The surface we are covering belongs to a TetR family transcriptional regulator from an unclassified Hydrogenobaculum. It is formed by two helical stretches and an adjoining loop, with hydrophobic side chains lying among charged ones. Our minibinder, 82 residues long, meets it mainly with its first two helices. All structures here are predicted, and every change in binding is a model's judgment of them, with nothing measured.

Here is the target: MHKTVEEKTPQRESTKDKIIEIAAEIISQEGLRGFTAKNIATRLNITDAAIFKHFKDMNDIVQAVVKKYTGECLTAIRSIVFDRDLSIQQKIDKIMDTHMDMLEKSKGAIPVLCFEISRSNIYDNRAVVSFLENYFDLISILFHRGIEEGIIKKDLDIEEAAFTFLGLLQSRVFIWFLRGKEGSIVKDKKTLKMLFEEGLFDASP

And here is the starting binder: GAEEAERRRQEHQELLEFLVRVVQDNARNPFDLETTEGMYDFVDDFLQKFGDEMSPELRQEWLDLRAALAATIARLEELERQ

Computed backbone of the complex, before any changes:
């Protein structure tokens, strides 16, 4: 009887939270084409009117999706970057795992939104731009610290290394789409991490 | 030499700018006391190690950042007691 296990955390999800989650799923599965009030309402078995009790319009929902998942990502990464108990190597490993897990949790919705918003001009892109800037700043802080500690190769351009780091992690969504969204977005974390880390870390004494 | 010292000061300025932007974005995300304490410790450790190499103006900006983080910590501690 699998019903006997209860979560210790709050079990109530607001209707607003449910709308955000289903919107992210729709975007990952169908892109912005499927992102409609009707589709959200159908999947949640509620009315369009019930959606707009919580959100001003569809752009408000898009901003909420972006804010939720990018905010969760940034919060987690900030916590890792400034964790006093982790080595630089442990921080980089954990950030890669965290980012890849968030891609899986959101079913790739954030990279899809970033691309679609940039092309369409229908939705406000400021949250996406802010996320990318803040992510880059956090990674740059970490790499700067790693160079000063002698863990990261001193002659690397920090900006290029941070762009490569973000791009490498995001690339799995692109491949997943091209292959028909089959299976997990990230199949094998080890090879990706090994390739980046061997290029990044200085040879140990 | 003098050229290497100036390059380090420029790098310290750039690092400060990254940190300030990260702190400014913190107002858009849920507050996290432990992370803010980690930021404070990062800034404090950096000041202890490199503060004497900074221009007085740059050093004061780093000190102002540390003070802002301390104020945020105090506010977060108060919120957790409520």
């Amino acid at each position: 009887m699998h019903k006997t296990v209860e979560e210790k955390t709050p079990q109530r999800e607001s209707t607003k939270d449910k709308i955000i989650e289903i919107a992210a799923e729709i975007i990952s599965q169908e892109g912005l084409r499927g992102f409609t009030a009707k589709n959200i309402a159908t999947r949640l078995n509620i009315t369009d009117a019930a959606i707009f009790k919580h959100f001003k319009d569809m752009n408000d929902i898009v901003q909420a999706v972006v804010k939720k998942y990018t905010g969760e990502c940034l919060t987690a990464i900030r916590s890792i970057v400034f964790d006093r108990d982790l080595s630089i190597q442990q921080k980089i490993d954990k950030i890669m795992d965290t980012h890849m897990d968030m891609l899986e949790k959101s079913k790739g919705a954030i990279p899809v939104l970033c691309f679609e918003i940039s092309r369409s001009n229908i939705y406000d892109n400021r949250a996406v731009v802010s996320f990318l800037e803040n992510y880059f700043d956090l990674i740059s802080i970490l790499f700067h610290r790693g160079i000063e500690e002698g863990i990261i190769k001193k002659d690397l351009d920090i900006e290029e290394a941070a762009f490569t780091f973000l791009g490498l992690l995001q690339s799995r969504v692109f491949i997943w789409f091209l292959r028909g969204k089959e299976g997990s977005i990230v199949k094998d974390k080890k090879t990706l991490k090994m390739l980046f880390e061997e290029g990044l870390f200085d040879a140990s004494p | 030499g003098a050229e290497e010292a100036e390059r380090r000061r420029q790098e310290h300025q750039e690092l400060l700018e990254f940190l300030v932007r990260v702190v400014q974005d913190n107002a858009r995300n849920p507050f996290d006391l432990e992370t803010t304490e980690g930021m404070y410790d990062f800034v404090d450790d950096f000041l202890q190690k490199f503060g004497d190499e900074m221009s007085p103006e740059l050093r004061q900006e780093w000190l102002d950042l540390r003070a802002a983080l301390a104020a945020t910590i105090a506010r977060l501690e108060e919120l957790e007691r409520q």

At the outset, the binder's Leu15, Phe18, Leu19, Val22 and Phe42 gather around the target's Ile141, while its Arg21 and Asp41 form salt bridges with the target's Asp137 and Arg84. Substitutions are always in the binder, and the partners they touch are always in the target.

We begin with Asn26Phe and Pro30Ser, a mutant that should bind far less avidly than the starting design. Both original residues, near the end of helix 1, only graze Arg78. The variant has no reliable pose, so contacts cannot explain the loss.

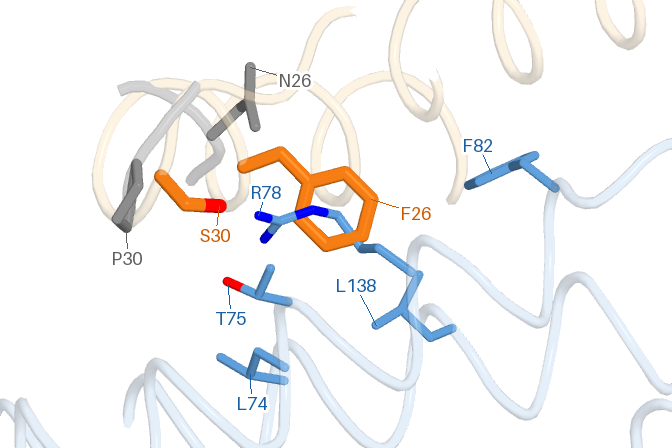
Asn26Phe and Pro30Ser laid onto the earlier pose near Arg78 and Phe82, with old side chains gray, new ones orange and target residues blue. Dashes in these pictures mark polar contacts in a single prediction; the text counts only contacts that most of the models share.

The next trial combines Arg28Thr, Asn29Tyr, Glu37Arg and Phe46Tyr, and the predicted verdict is beneficial. In the loop after helix 1, Asn29 hardly reached the target; Tyr29 lies against Gly71 and Leu74 and hydrogen-bonds to Thr70 and, through backbone, to Arg78. That ring may outweigh the contacts that position 28 loses with Ser130 and position 46 with Glu148. All four substitutions carry forward.

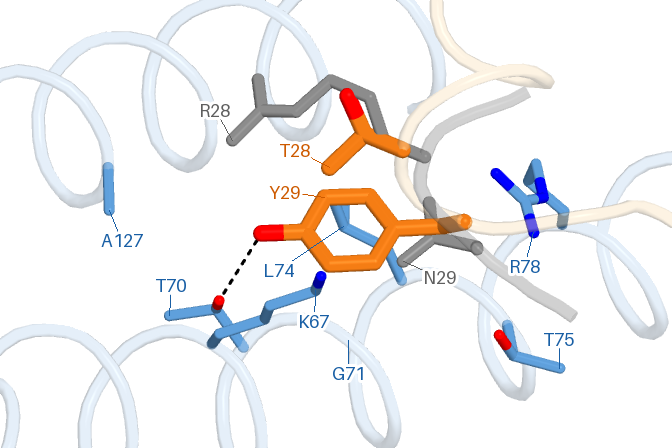
Asn29Tyr and Arg28Thr beside the target's Thr70, Gly71, Leu74 and Arg78.

For Val22Tyr, Phe42Gln, Lys49Tyr and Phe50Asn, the modelled verdict is strongly unfavorable. The binder adopts a different pose, with Tyr22 leaving Leu138 for Leu74 and Asn134. In helix 2, Gln42 trades packing on Phe82, Ile141 and Arg145 for hydrogen bonds to Arg78 and Ser79, and positions 49 and 50 release Glu148. The hydrophobic center seems to be disrupted.

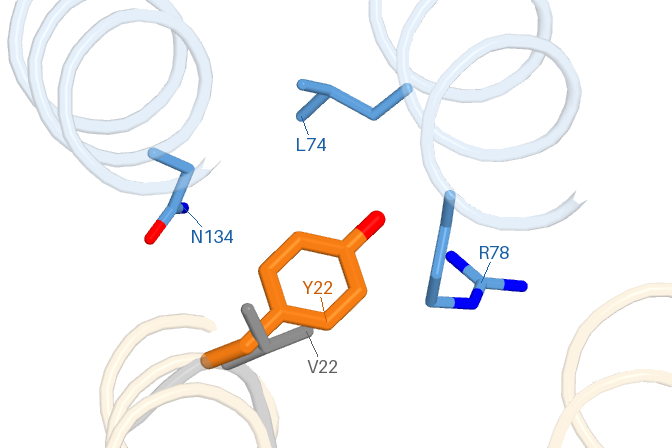
Val22Tyr near Leu74, Arg78 and Asn134, with the old binder laid onto the new pose.

In this model, Phe31Ser, Thr36Val, Ala68Glu and Arg75Glu appear to improve binding. In the loop, Ser31 hydrogen-bonds to Arg78 where phenylalanine merely leaned on it, a plausible benefit beside a charged group. The binder's Val22 also gains Phe82, although Pro30 loses a backbone bond to Arg78. The other three positions make no lasting contact, and we keep the whole set.

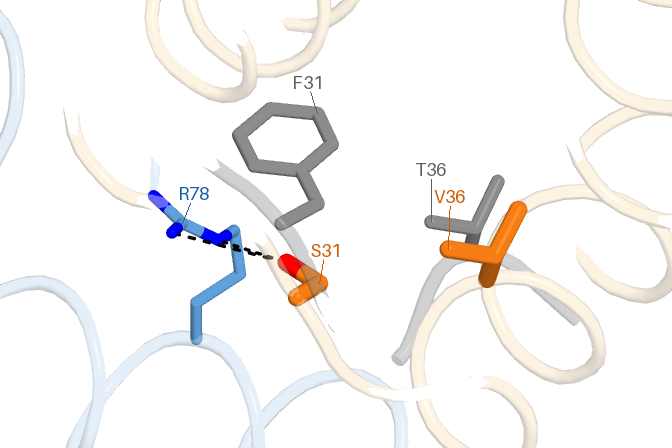
Phe31Ser and Thr36Val with the target's Arg78.

The Phe18Val and Asp25Asn mutant should bind more avidly than the best design so far. Both sit in helix 1. Val18 retains Asp137 and Ile141 but lets go of Ser140 and His144, while Asn25 exchanges a salt bridge with Arg78 for a hydrogen bond to Asn134. These contacts do not readily explain the gain. Both substitutions stay.

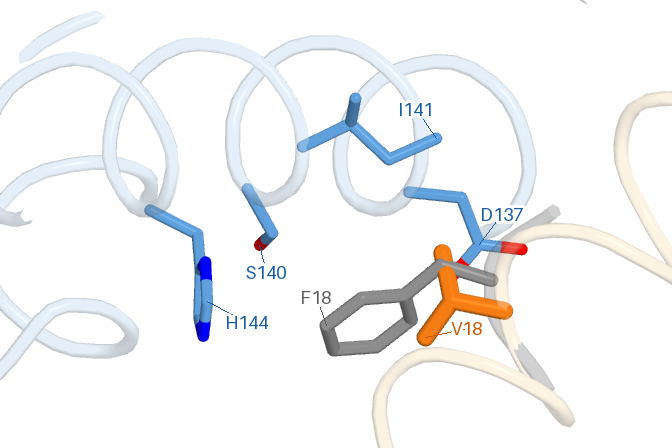
Phe18Val facing Asp137, Ser140, Ile141 and His144.

Now take Asn25Tyr, Gly38Glu, Asp41Trp and Tyr46Gln, whose computed effect is severely detrimental. No dependable pose emerges. Tryptophan cannot supply the charge that Asp41 offered Arg84, and glutamate may crowd the spot beside Phe82, but these are only inferences.

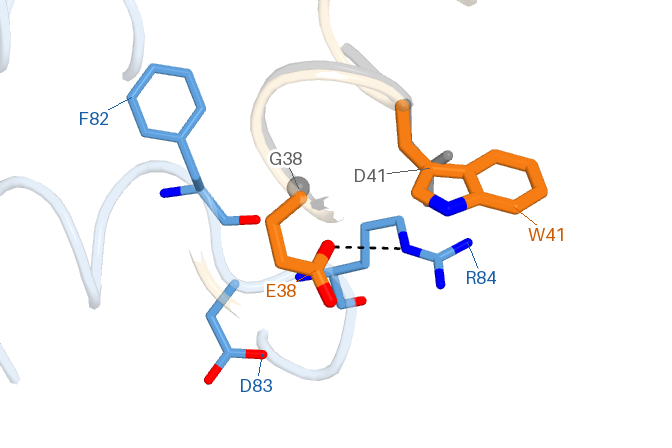
Gly38Glu and Asp41Trp near Phe82, Asp83 and Arg84.

Looking at Leu15Ala, Leu19Ile, Thr35Val and Gly38Asn, the prediction is unfavorable. Ala15 no longer reaches His144, and Ile19 holds Ile141 but loses Phe82. Val35 packs much as threonine did, and Asn38 adds a bond to the Phe82 backbone, apparently too little to offset thinner packing along helix 1.

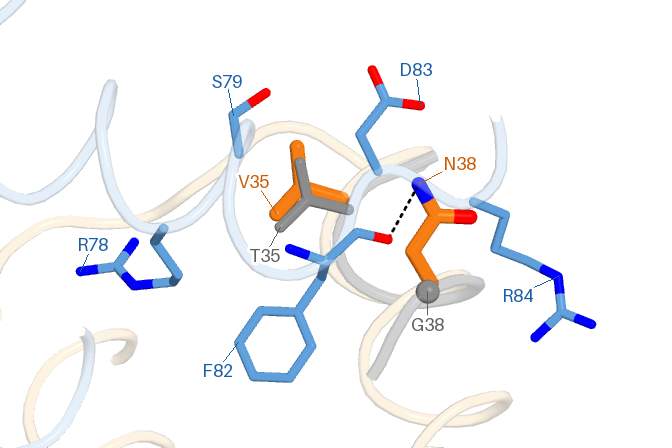
Thr35Val and Gly38Asn beside Arg78, Ser79, Phe82 and Arg84.

Asn25Tyr with Phe42Ile appears, in the model, to leave the binder worse at binding. Tyr25 rests on Asn134 without the hydrogen bond. Ile42 keeps Phe82 and Arg145 but misses Ile141, suggesting that the shorter side chain cannot span this patch.

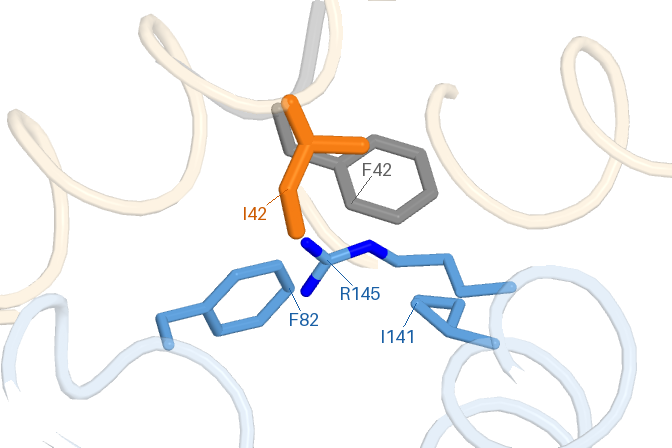
Phe42Ile with Phe82, Ile141 and Arg145.

The Asn26Glu, Tyr29Gln, Arg37Glu and Met39Ile mutant should bind less avidly than the best design so far. Gln29 makes backbone hydrogen bonds but gives up the ring's packing on Lys67, Gly71 and Leu74. Positions 26 and 39 both lose Arg78. Glu37 replaces a like-charge encounter with a salt bridge to Arg84, but the binder's Glu34 loses its own bridge there.

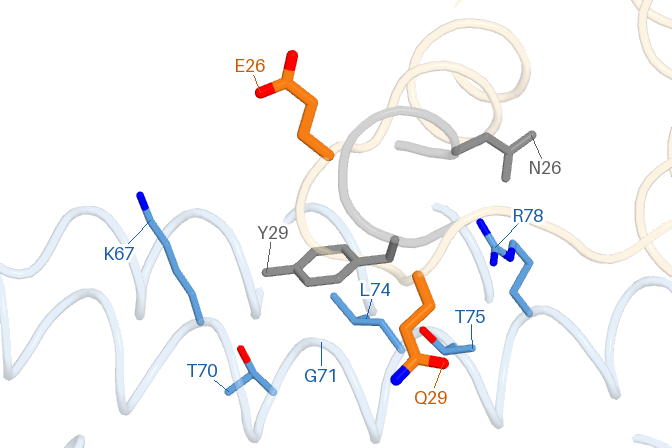
Tyr29Gln and Asn26Glu near Lys67, Gly71, Leu74 and Arg78.

For Val18Tyr, Arg21Asn, Val22Tyr and Phe42Ala, the predicted verdict is heavily detrimental. The model cannot place the binder with confidence. Two valines that met Ile141 become bulky, the ring at 42 disappears, and Asp137 loses its positive partner; any of these could be responsible.

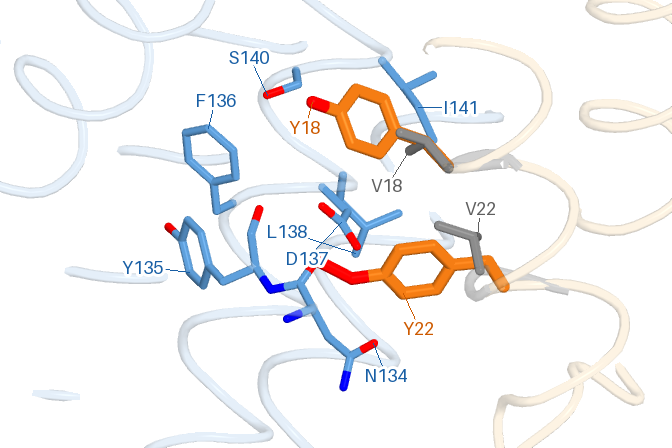
Val22Tyr and Val18Tyr near Asp137, Leu138 and Ile141.

Turning to Leu15Ala, Ala27Pro, Asp32Asn and Thr35Val, the computed outcome is unfavorable. Ala15 again leaves His144, while Val35 adds Phe82 and Asn32 stays clear of the target. The binder's Tyr29 and Ser31 lose their hydrogen bonds to Arg78, perhaps because proline at the end of helix 1 disturbs the loop.

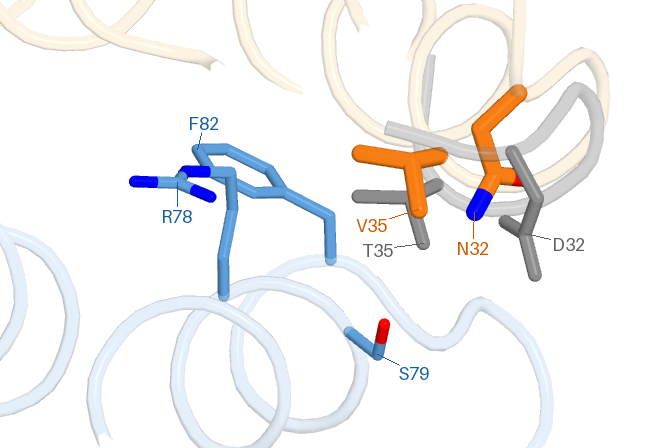
Thr35Val and Asp32Asn with Arg78, Ser79 and Phe82.

In this model, Leu19Phe, Asn25Leu, Pro30Ile and Lys49Arg appear to weaken binding. Phe19 turns from Phe82 toward Ser140 and His144, keeping Ile141. Leu25 cannot hydrogen-bond to Asn134, Arg49 loses the salt bridge to Glu148, and Ile30 only brushes Arg78. The missing polar pairs may account for the decline.

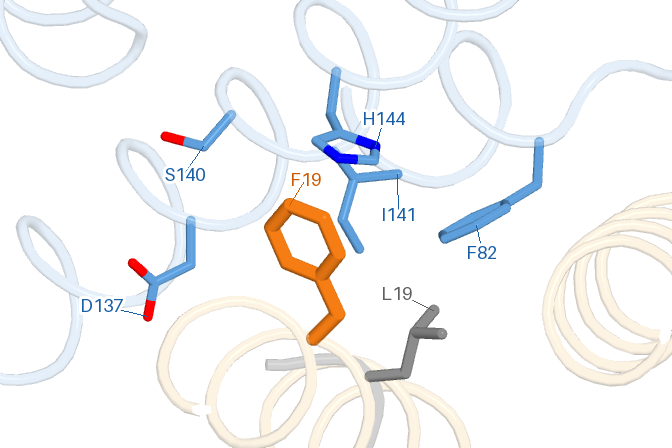
Leu19Phe among Phe82, Ser140, Ile141 and His144.

The Tyr29His and Tyr46Phe mutant should hold the target less tightly than the best design so far. His29 preserves the backbone bond to Arg78 but not the packing on Lys67, Gly71 and Leu74, and Phe46 loses His144. The loop position seems to need tyrosine's reach, though either substitution could contribute.

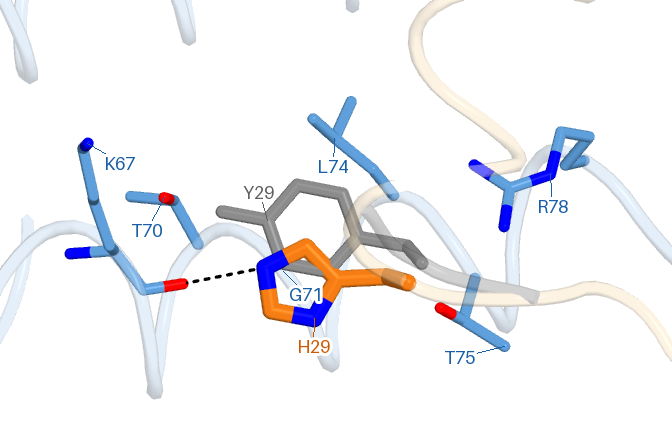
Tyr29His beside Lys67, Gly71, Leu74 and Arg78.

Next come Arg21Trp and Pro30Trp, and the modelled verdict is sharply detrimental. Trp21 still hydrogen-bonds to Asp137, but a neutral ring cannot form the salt bridge. Trp30 scarcely meets Arg78. The pose shifts, and the binder's Val22, Asn25 and Tyr29 each lose a contact.

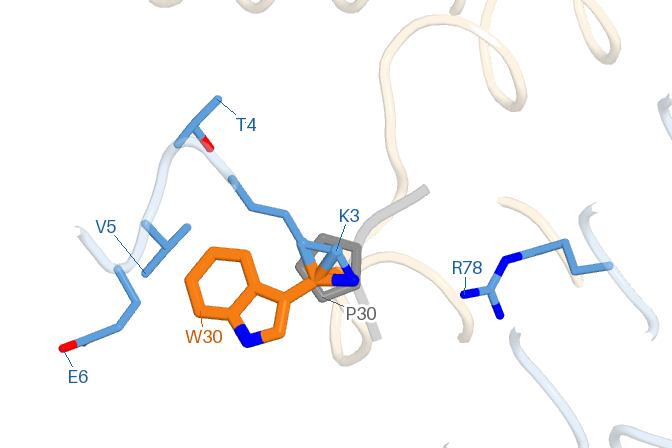
Pro30Trp with Arg78 and the target's Lys3, Thr4, Val5 and Glu6.

With Phe42Leu and Phe50Leu, the binding prediction is unfavorable. Leu42 retains only Arg145, losing Phe82 and Ile141, and Leu50 all but leaves Glu148. Hydrophobicity alone seems insufficient along helix 2, where the rings supplied breadth as well.

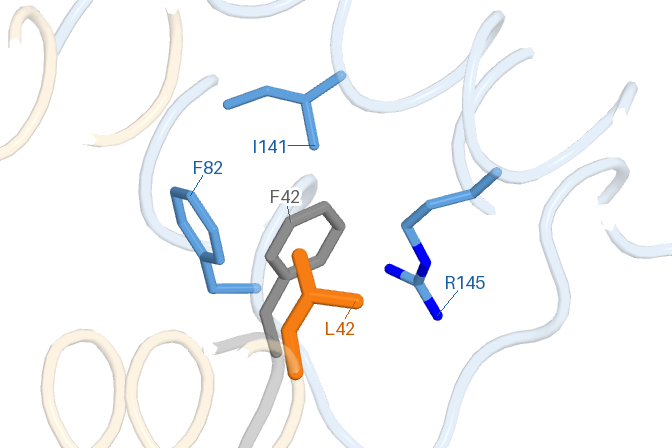
Phe42Leu opposite Phe82, Ile141 and Arg145.

Leu15Glu and Pro30Leu appear to leave the modelled binder worse off. Glu15 swaps packing on His144 for a hydrogen bond, and Leu30 loses proline's faint contacts with Thr75 and Arg78. A charge near the hydrophobic patch may be costly, as may a looser loop.

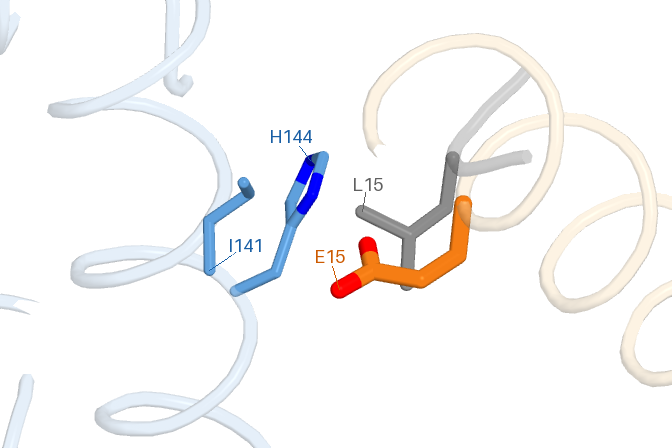
Leu15Glu near Ile141 and His144.

The Arg21Asn, Tyr29Glu, Gly38Ile and Asp41Tyr mutant should bind far less avidly than the best design so far. The salt bridges from position 21 to Asp137 and from 41 to Arg84 vanish, Glu29 makes no stable contact, and the pose moves. Ile38 gains packing on Phe82, seemingly poor compensation for anchors lost across the interface.

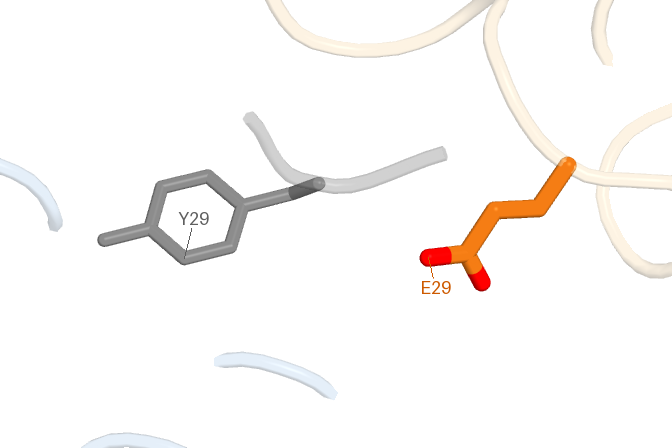
Tyr29Glu, with the old binder laid onto the new pose and no target residue close enough to draw.

For Val22Met, Asp41Phe, Phe42Tyr and Phe50Ile, the computed verdict is strongly detrimental. Met22 keeps its hydrophobic partners but loses Asp137, and Tyr42 retains all of phenylalanine's contacts. Phe41 touches Arg84 without a salt bridge, and Ile50 hardly reaches Glu148. The lost charge pair is a candidate, though contacts alone hardly explain so large a drop.

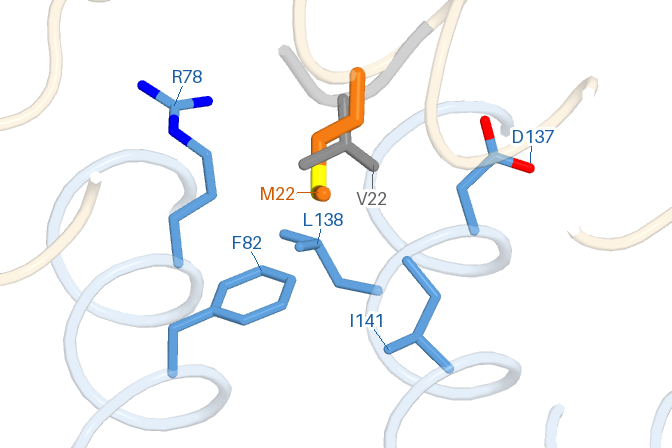
Val22Met among Phe82, Asp137, Leu138 and Ile141.

The best design overall is therefore the one from the fifth trial, carrying Phe18Val, Asp25Asn, Arg28Thr, Asn29Tyr, Phe31Ser, Thr36Val, Glu37Arg, Phe46Tyr, Ala68Glu and Arg75Glu. It is predicted to bind far better than the start, with a confidently modelled interface.

Its sequence is: GAEEAERRRQEHQELLEVLVRVVQNNATYPSDLETVRGMYDFVDDYLQKFGDEMSPELRQEWLDLRAELAATIAELEELERQ

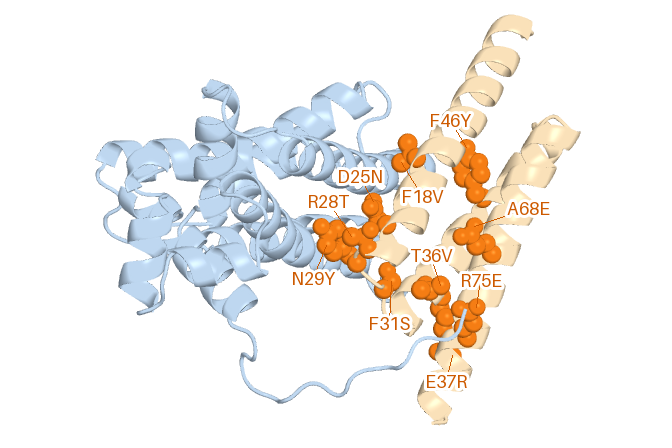
The whole final complex, with the target pale blue, the binder pale orange and side chains that differ from the start as orange spheres.

So what does this target want? Since substitutions always came in groups, we are reading patterns. The predictions favor a hydrophobic center on the target's Phe82, Leu138 and Ile141, supplied by compact valines at binder positions 18 and 22, leucine at 19 and phenylalanine at 42. Beside it, Leu15 and Tyr46 cover His144, and Phe50 rests on Glu148. In the loop, they favor a tyrosine at 29 lying across Gly71 and Leu74.

Around that center, they favor matched polar partners: the binder's Arg21 for Asp137, Glu34 and Asp41 for Arg84, Lys49 for Glu148, Asn25 for Asn134, and Asn26 and Ser31 for Arg78. They argue against enlarging positions 22, 25 or 38, replacing Pro30, shrinking the rings at 29, 42 or 50, and trading the charges at 21 and 41 for neutral side chains.